# Designing a minibinder for an Atopobiaceae integrase

A tyrosine gives this binding site its character, offering an aromatic ring on a helical surface otherwise rich in arginine. The target is a site-specific integrase from Atopobiaceae, possibly just one domain of it, and the binder is a 78-residue miniprotein. Every structure and outcome described here is computed, and none has been checked by experiment.

Target sequence: MDLAHALGEYLDYLAVERGSSPNTVAAYRRDLTRYLDWLAAEKIVEPADVMRPDVERHLEALAEAGLSPASLERAASAIKGFHRFMVLEGVCDELPTADMPLPAKP

Starting binder: MSSEELGAIVYELHRIAEEEPDKIREKTEEILRSANPSKQDLKDMLMAAEDQAFDTTEPEKKANLEVVVQVLREFIAQ

Predicted starting complex, target first:
Amino acid sequence: MDLAHALGEYLDYLAVERGSSPNTVAAYRRDLTRYLDWLAAEKIVEPADVMRPDVERHLEALAEAGLSPASLERAASAIKGFHRFMVLEGVCDELPTADMPLPAKP
Amino acid sequence: MSSEELGAIVYELHRIAEEEPDKIREKTEEILRSANPSKQDLKDMLMAAEDQAFDTTEPEKKANLEVVVQVLREFIAQ
């Protein structure tokens, strides 16, 4: 299963099984679509190919683009939840997000 | 609440767990009582807190985040 397919499954999981609010699902869809577009531009389309530096570089780019700490936290939460979902569903074995700090910290 | 407001609360809860481990329960309860989130908002916050705790491998830091998780579960149960 590639990243784009896994995203669709994750958003369905949030809406149906977790019962997340429409606002949360919409915000996560926006954040994760932006994340996957960034990964695709880096030629990363498989879950197993995503490494810690890839995620960190994405969040750094968002910080440089001017996202507030709260918006970075929301984007990071969406990305962490997505990777957790993929691990728990057996899509991949590794969490590139484990112990990852937010990029606003020098 | 808006996604921005929810994100700001989650950011502050994670900051408290990181920077003020002796006051996690007290300050988490204070924030939640002040914000008066709906049960739906609480469940969304809980999801974010559970995901952060899952991602955290250092045992003491993980235990601190699990206090936030527990307080959120208590508020949902009321």

The binder engages through its first and third helices. Helix 1 lies against target Glu73, while helix 3 and the following loop reach from target Gly19 across Tyr28 and Arg84 to Asp99. Each candidate carries substitutions in the binder and is compared with the working design, the best so far.

## Methionine in place of Ala48, arginine in place of Asp51

The modelled interaction gets weaker, and the binder cannot be placed with confidence. In helix 3, Ala48 only grazes target Tyr28 and Ser77, while Asp51 rests on target Gly81 and forms a salt bridge with Arg84. Arginine would bring like charges together, although methionine may also crowd the interface.

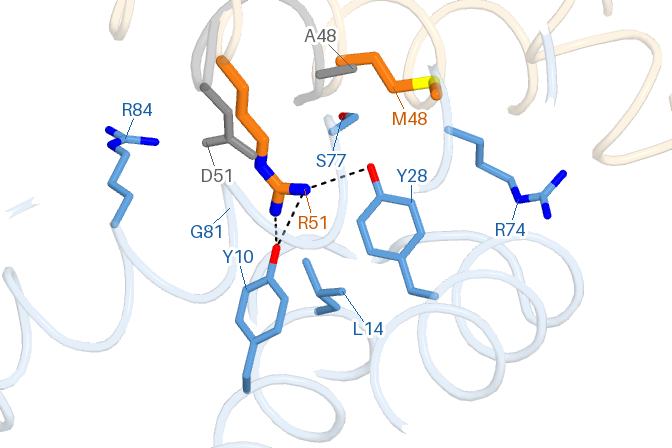
Arginine at 51 and methionine at 48 near target Tyr28, Ser77 and Arg84, with old side chains gray, new ones orange and target residues blue. In every panel, a dashed line is a polar contact in that particular model; the description keeps to bonds found in a majority of the models.

## Proline in place of Thr57

This candidate is a poorer predicted binder, with no reliable pose. Thr57, in the loop after helix 3, hydrogen-bonds to target Asp99 through both backbone and side chain. Proline has neither an amide hydrogen nor a hydroxyl, which probably explains the setback.

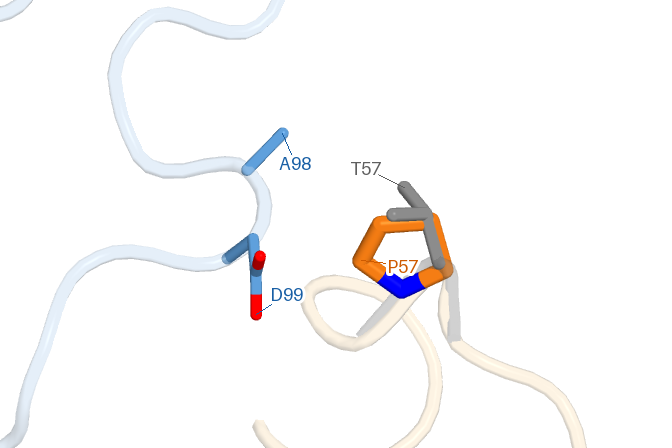
Proline at 57 beside target Ala98 and Asp99.

## Arginine in place of Leu6, histidine in place of Tyr11, aspartate in place of Phe54

The trio comes out behind in the prediction, and its placement is uncertain. Leu6 hardly reaches the target, but Tyr11 lies against target Pro69 and Glu73, and Phe54 against Arg84 and Leu95. Shrinking one ring and exchanging the other for a charge could each cost nonpolar contact.

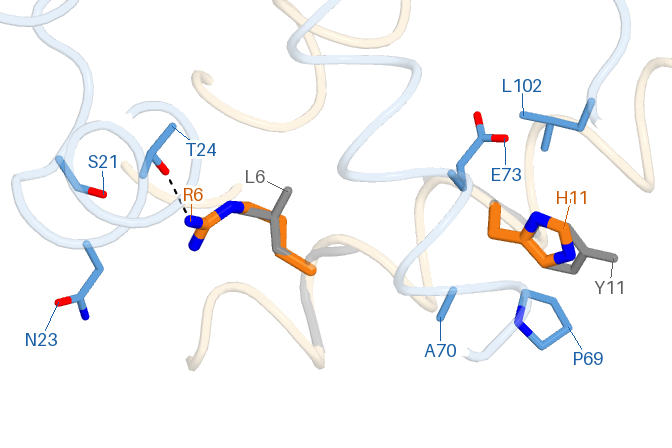
Histidine at 11 and arginine at 6 near target Thr24, Pro69 and Glu73.

## Lysine in place of Glu50

Predicted binding weakens, leaving no dependable model of the complex. Glu50 of helix 3 forms a salt bridge with target Arg18, so lysine presumably turns attraction into repulsion.

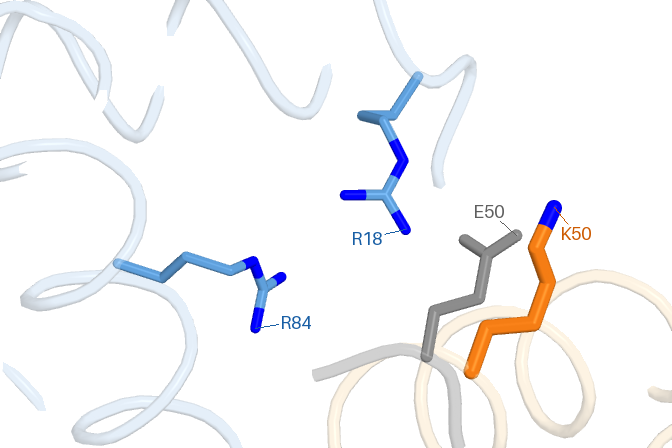
Lysine at 50 with target Arg18 and Arg84.

## Glutamine in place of Leu6

The score is essentially unchanged, and the starting binder remains the working design. Either side chain only brushes target Thr24 from helix 1. Elsewhere, binder Glu4 gains bonds to target Ser71 and Arg74, while binder Asp44 loses its hydrogen bond to the backbone of target Ser21.

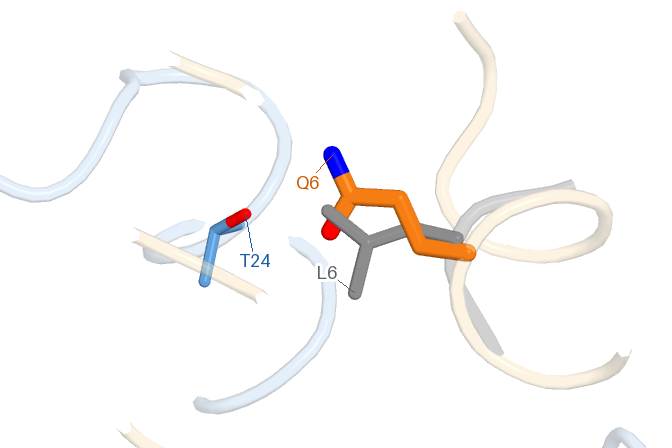
Glutamine at 6 near target Thr24.

## Aspartate in place of Ser3, leucine in place of Glu58

The modelled interaction gets stronger, and this pair enters the working design. Ser3, at the start of helix 1, makes only glancing contacts, whereas aspartate packs against target Ala27 and Arg74 and forms a salt bridge with Arg30. Loop position 58 scarcely touches target Asp99 with either residue.

Binder His14 and Arg15 also settle against target Leu102, and binder Tyr11 bonds to the backbone of target Pro103, though Asp44 loses its bond to the Ser21 backbone. An acid suits the nearby arginines, but removing one near Asp99 could help too.

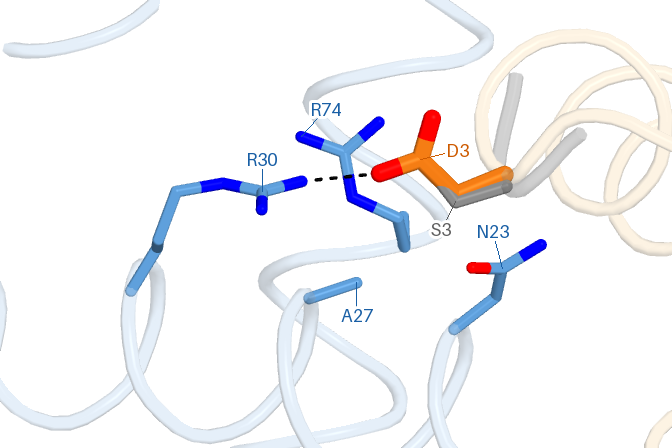
Aspartate at 3 among target Ala27, Arg30 and Arg74.

## Isoleucine in place of Ala8, glutamate in place of Tyr11, glutamine in place of Glu18

These helix 1 substitutions are far inferior by the score and yield no trustworthy pose. Ala8 and Glu18 are marginal contacts, while Tyr11 lies against target Pro69, Glu73 and Pro103. Trading that ring for an acid beside Glu73 is a plausible cause, though it is not tested alone.

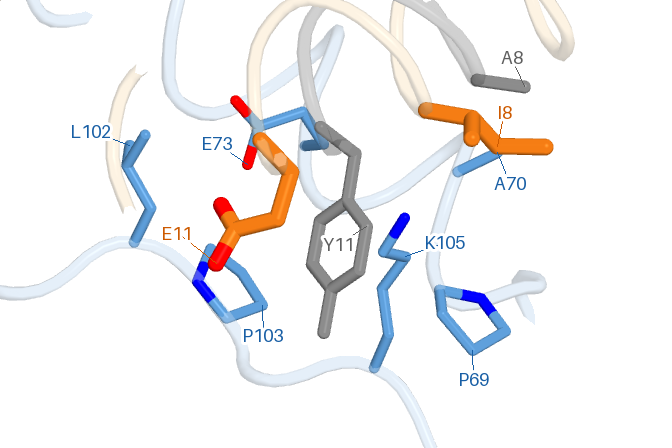
Glutamate at 11 and isoleucine at 8 near target Ala70, Glu73 and Pro103.

## Lysine in place of Gln52

Lysine comes out behind in the prediction. Gln52 of helix 3 packs against target Lys80 and hydrogen-bonds to it, whereas the new side chain finds no lasting partner, perhaps because the two lysines repel. Binder Asp55 picks up a salt bridge with Lys80, but helix 1 loses contacts with target Leu102 and Pro103.

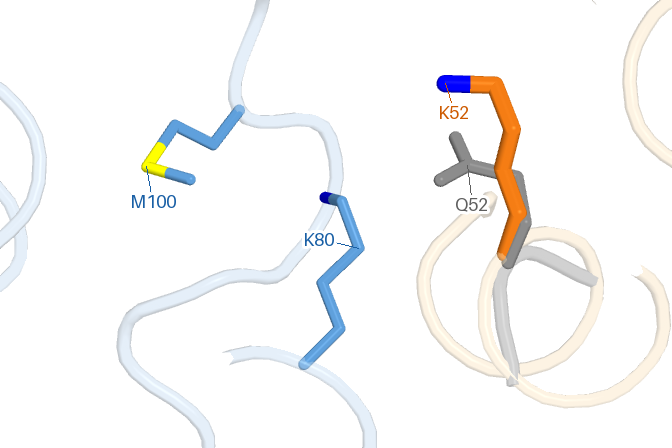
Lysine at 52 with target Lys80 and Met100.

## Isoleucine in place of Glu4, methionine in place of Glu18, glutamate in place of Gln52

The result is a much poorer predicted binder that cannot be docked confidently. Glu4 and Glu18 of helix 1 touch the target only lightly, and glutamate at 52 might be expected to suit target Lys80. The contacts do not explain so large a drop.

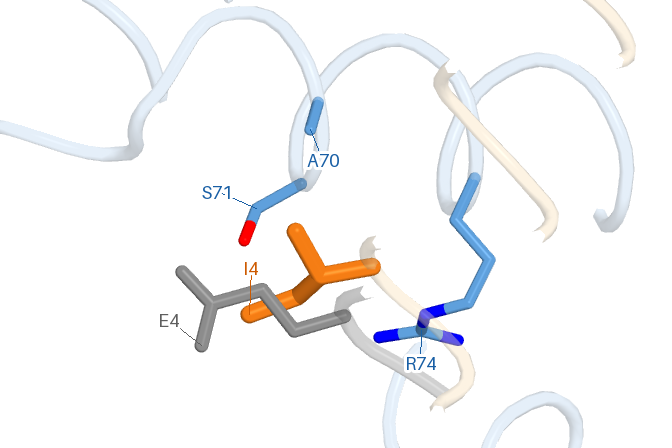
Isoleucine at 4 near target Ala70, Ser71 and Arg74.

## Tyrosine in place of Glu4

The modelled interaction weakens. Glutamate skims target Ala70 and Arg74, while tyrosine skims only Ala70, and binder Tyr11 and Arg15 lose contacts with the target's Leu102–Pro103 loop. The ring gains no packing and may forfeit a loose attraction to the arginine.

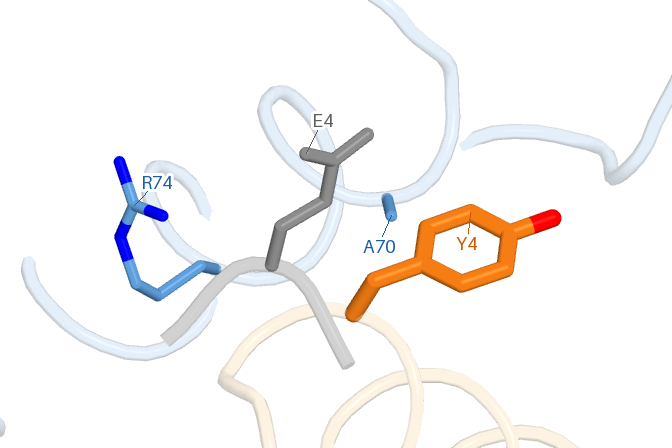
Tyrosine at 4 near target Ala70 and Arg74.

## Tryptophan in place of Tyr11, aspartate in place of Phe54, lysine in place of Thr57

By the score this candidate is inferior, and its binding mode is unresolved. Three established contacts change together: Tyr11 with target Glu73 and Pro103, Phe54 with target Arg84, Leu88 and Leu95, and Thr57 with target Asp99. Aspartate seems ill suited to the leucines, but no single substitution can be blamed.

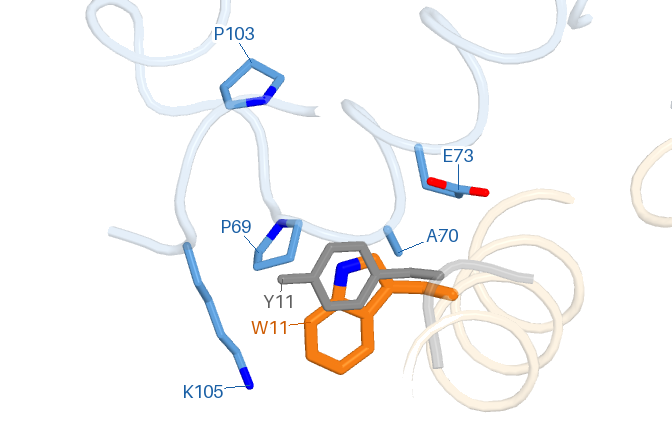
Tryptophan at 11 near target Pro69, Glu73 and Pro103.

## Phenylalanine in place of Leu6

Phenylalanine comes out ahead in the prediction and joins the working design. Where leucine merely brushes target Thr24, the ring packs against target Arg74. Aromatic faces pair well with arginine, which may account for the gain.

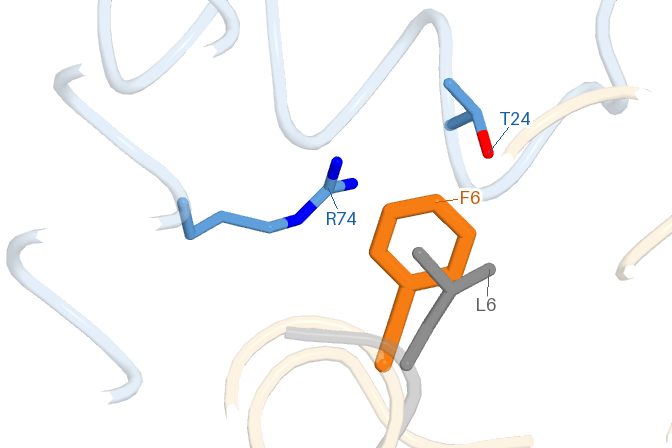
Phenylalanine at 6 with target Thr24 and Arg74.

## Phenylalanine in place of Gly7

The predicted interaction gets weaker. Glycine makes little contact from helix 1, whereas the ring packs against target Tyr28, Ala70, Glu73 and Arg74. However, binder Glu4 loses its hydrogen bond to target Ser71, and binder Tyr11 and Gln52 lose packing on target Pro69 and Lys80. Making room for the ring apparently costs more here than it returns.

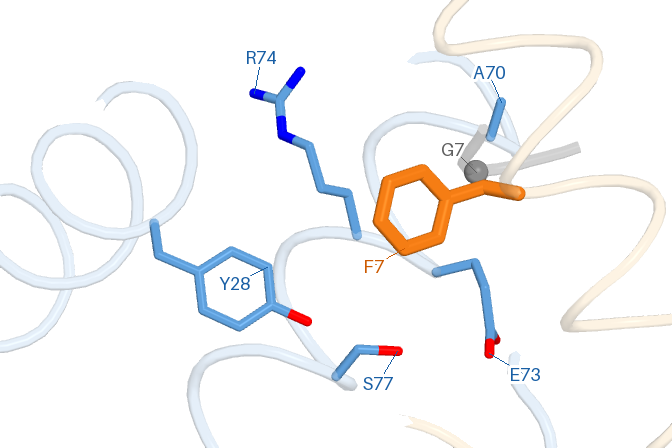
Phenylalanine at 7 among target Tyr28, Glu73 and Arg74.

## Methionine in place of Arg15

This single substitution falls far behind in the prediction, with no convincing pose. Arg15 of helix 1 lies against target Leu102, a contact methionine ought to manage. The charge may matter to the binder's own structure, but the interface offers no clear explanation.

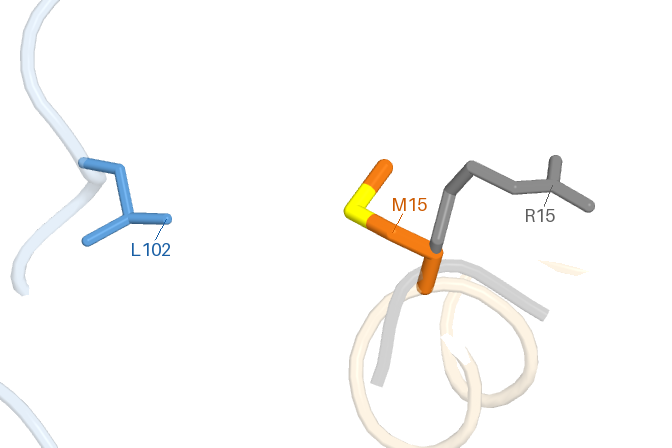
Methionine at 15 beside target Leu102.

## Phenylalanine in place of Gly7, histidine in place of Gln52, alanine in place of Leu65

Together these make a better predicted binder, and all three are carried forward. Phe7 reaches the same four target residues as before. His52 keeps the hydrogen bond to target Lys80 without glutamine's packing, and position 65, in helix 4, has no persistent target contact either way.

Binder Glu19 gains a salt bridge with target Lys105, and binder Glu4 exchanges hydrogen bonds to target Ser68 and Ser71 for packing on Ala70. Binder Asp3 loses its bridge to target Arg30. Since Phe7 alone is unfavorable, one or both companions evidently tip the balance, perhaps by letting the helices adjust.

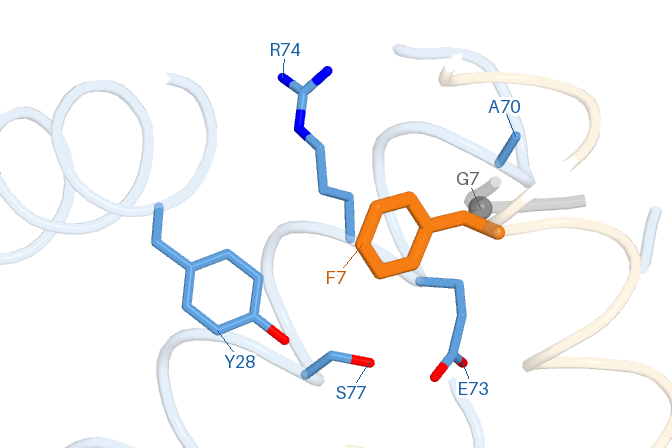
Phenylalanine at 7 near target Tyr28, Ala70, Arg74 and Ser77.

## Leucine in place of Phe6

Restoring leucine is superior by the score and gives a new working design. By now Phe6 has no stable target contact, and leucine has none either. Binder Asp44 regains the backbone of target Ser21 and binder Asp51 adds a salt bridge with target Arg18, while packing on target Ala70 and Leu102 diminishes. With Phe7 against Arg74, the neighboring ring may have become redundant.

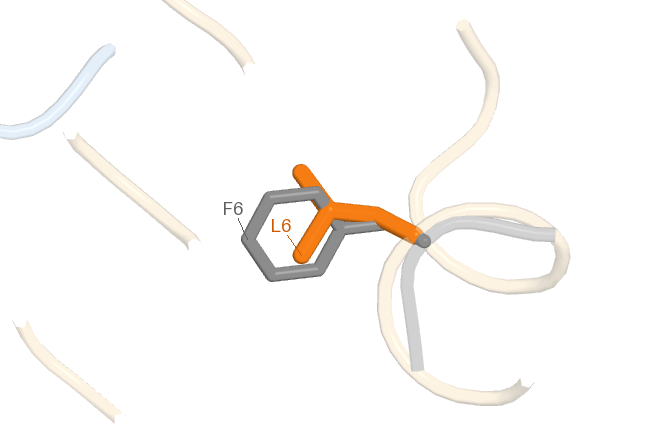
Leucine at 6, with no target residue close enough to draw.

## Glycine in place of Phe7, glutamate in place of Leu58

The modelled interaction gets much weaker. Glycine gives up the ring's packing against target Tyr28, Glu73, Arg74 and Ser77, while position 58 still hardly touches target Asp99. Binder Asp3 switches from target Arg74 to Arg30, and the bonds just gained by Asp44 and Asp51 disappear. Losing the ring is the more visible change, but an acid near Asp99 may contribute.

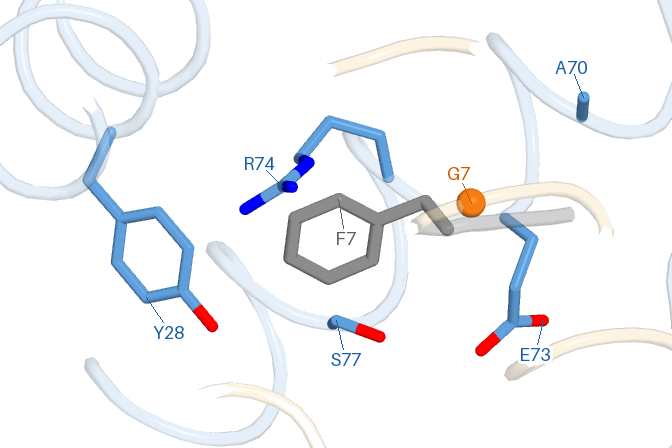
Glycine at 7 opposite target Tyr28, Glu73, Arg74 and Ser77.

## Tyrosine in place of Phe54

The prediction comes out about level, so phenylalanine stays. Both rings pack from helix 3 against target Arg84, Leu88 and Leu95, and the added hydroxyl appears to be tolerated without finding a partner.

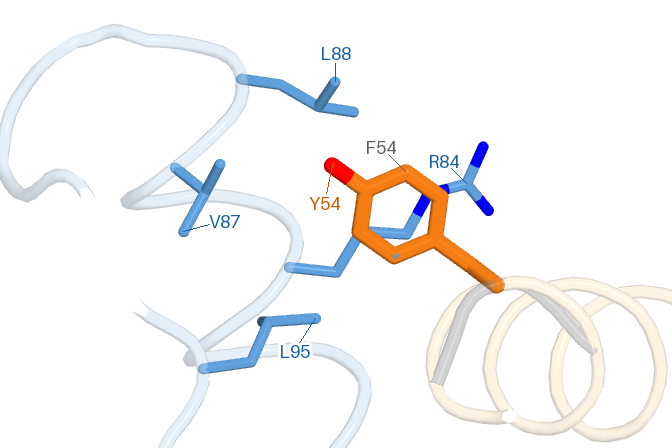
Tyrosine at 54 beside target Arg84, Leu88 and Leu95.

## Methionine in place of Asp44

Methionine makes a poorer predicted binder. Asp44 of helix 3 hydrogen-bonds to target Ser21 and Thr24, whereas methionine only packs against Thr24 and Tyr28. Binder Phe7, Gln40 and Asp51 also lose contacts with target Tyr28, Gly19 and Arg18, respectively. Nonpolar bulk seems a poor exchange for these hydrogen bonds.

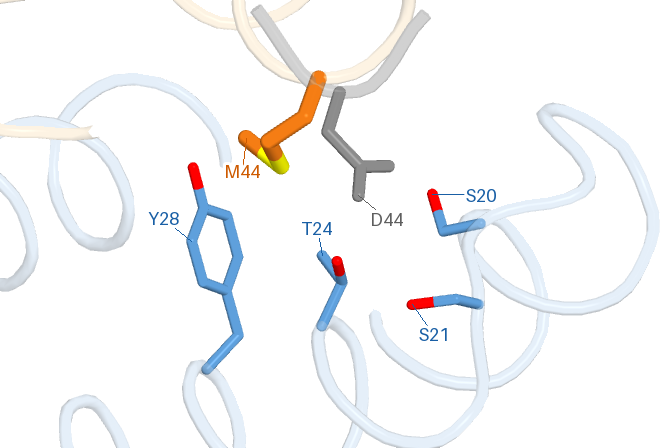
Methionine at 44 near target Ser21, Thr24 and Tyr28.

## The final design

The best design is the one obtained by restoring Leu6. It differs from the start by Asp3, Phe7, His52, Leu58 and Ala65, comes out far ahead of it in the prediction, and has a confidently modelled interface.

Final binder: MSDEELFAIVYELHRIAEEEPDKIREKTEEILRSANPSKQDLKDMLMAAEDHAFDTTLPEKKANAEVVVQVLREFIAQ

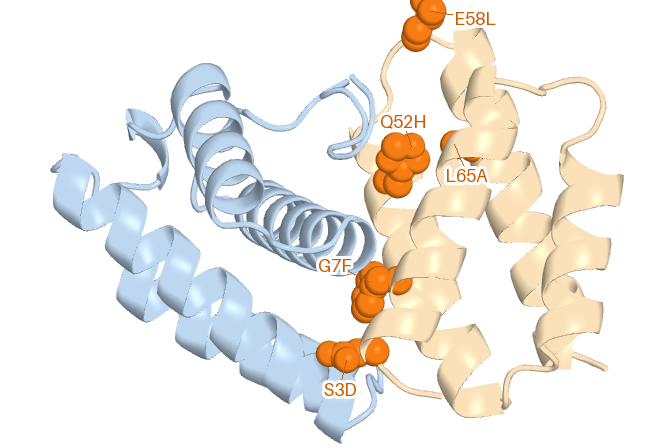
The final complex, with the target pale blue, the binder pale orange and side chains that differ from the start as orange spheres.

## What this target wants from a binder

The predictions favor acids opposite the target's arginines: binder Asp3 at Arg74, Glu50 at Arg18, and Asp51 between Arg18 and Arg84. They also favor hydrogen-bonding side chains at binder position 44 for target Ser21 and Thr24, at 52 for Lys80, and at 57 for Asp99. Binder Gln40, Met47 and Asp55 complete this face, though none is varied.

Rings supply much of the modelled packing. Phenylalanine or tyrosine at binder position 54 covers target Leu88 and Leu95, while binder Tyr11 and His14 meet target Glu73 and Leu102. Binder Phe7 reaches the target's Tyr28, but is favored only in designs that also carry His52 and Ala65.

The same predictions argue for keeping Arg15 and Glu4 in the binder. They disfavor lysine at 50 or 52, proline at 57, methionine at 44, and a second ring at 6 once Phe7 is in place.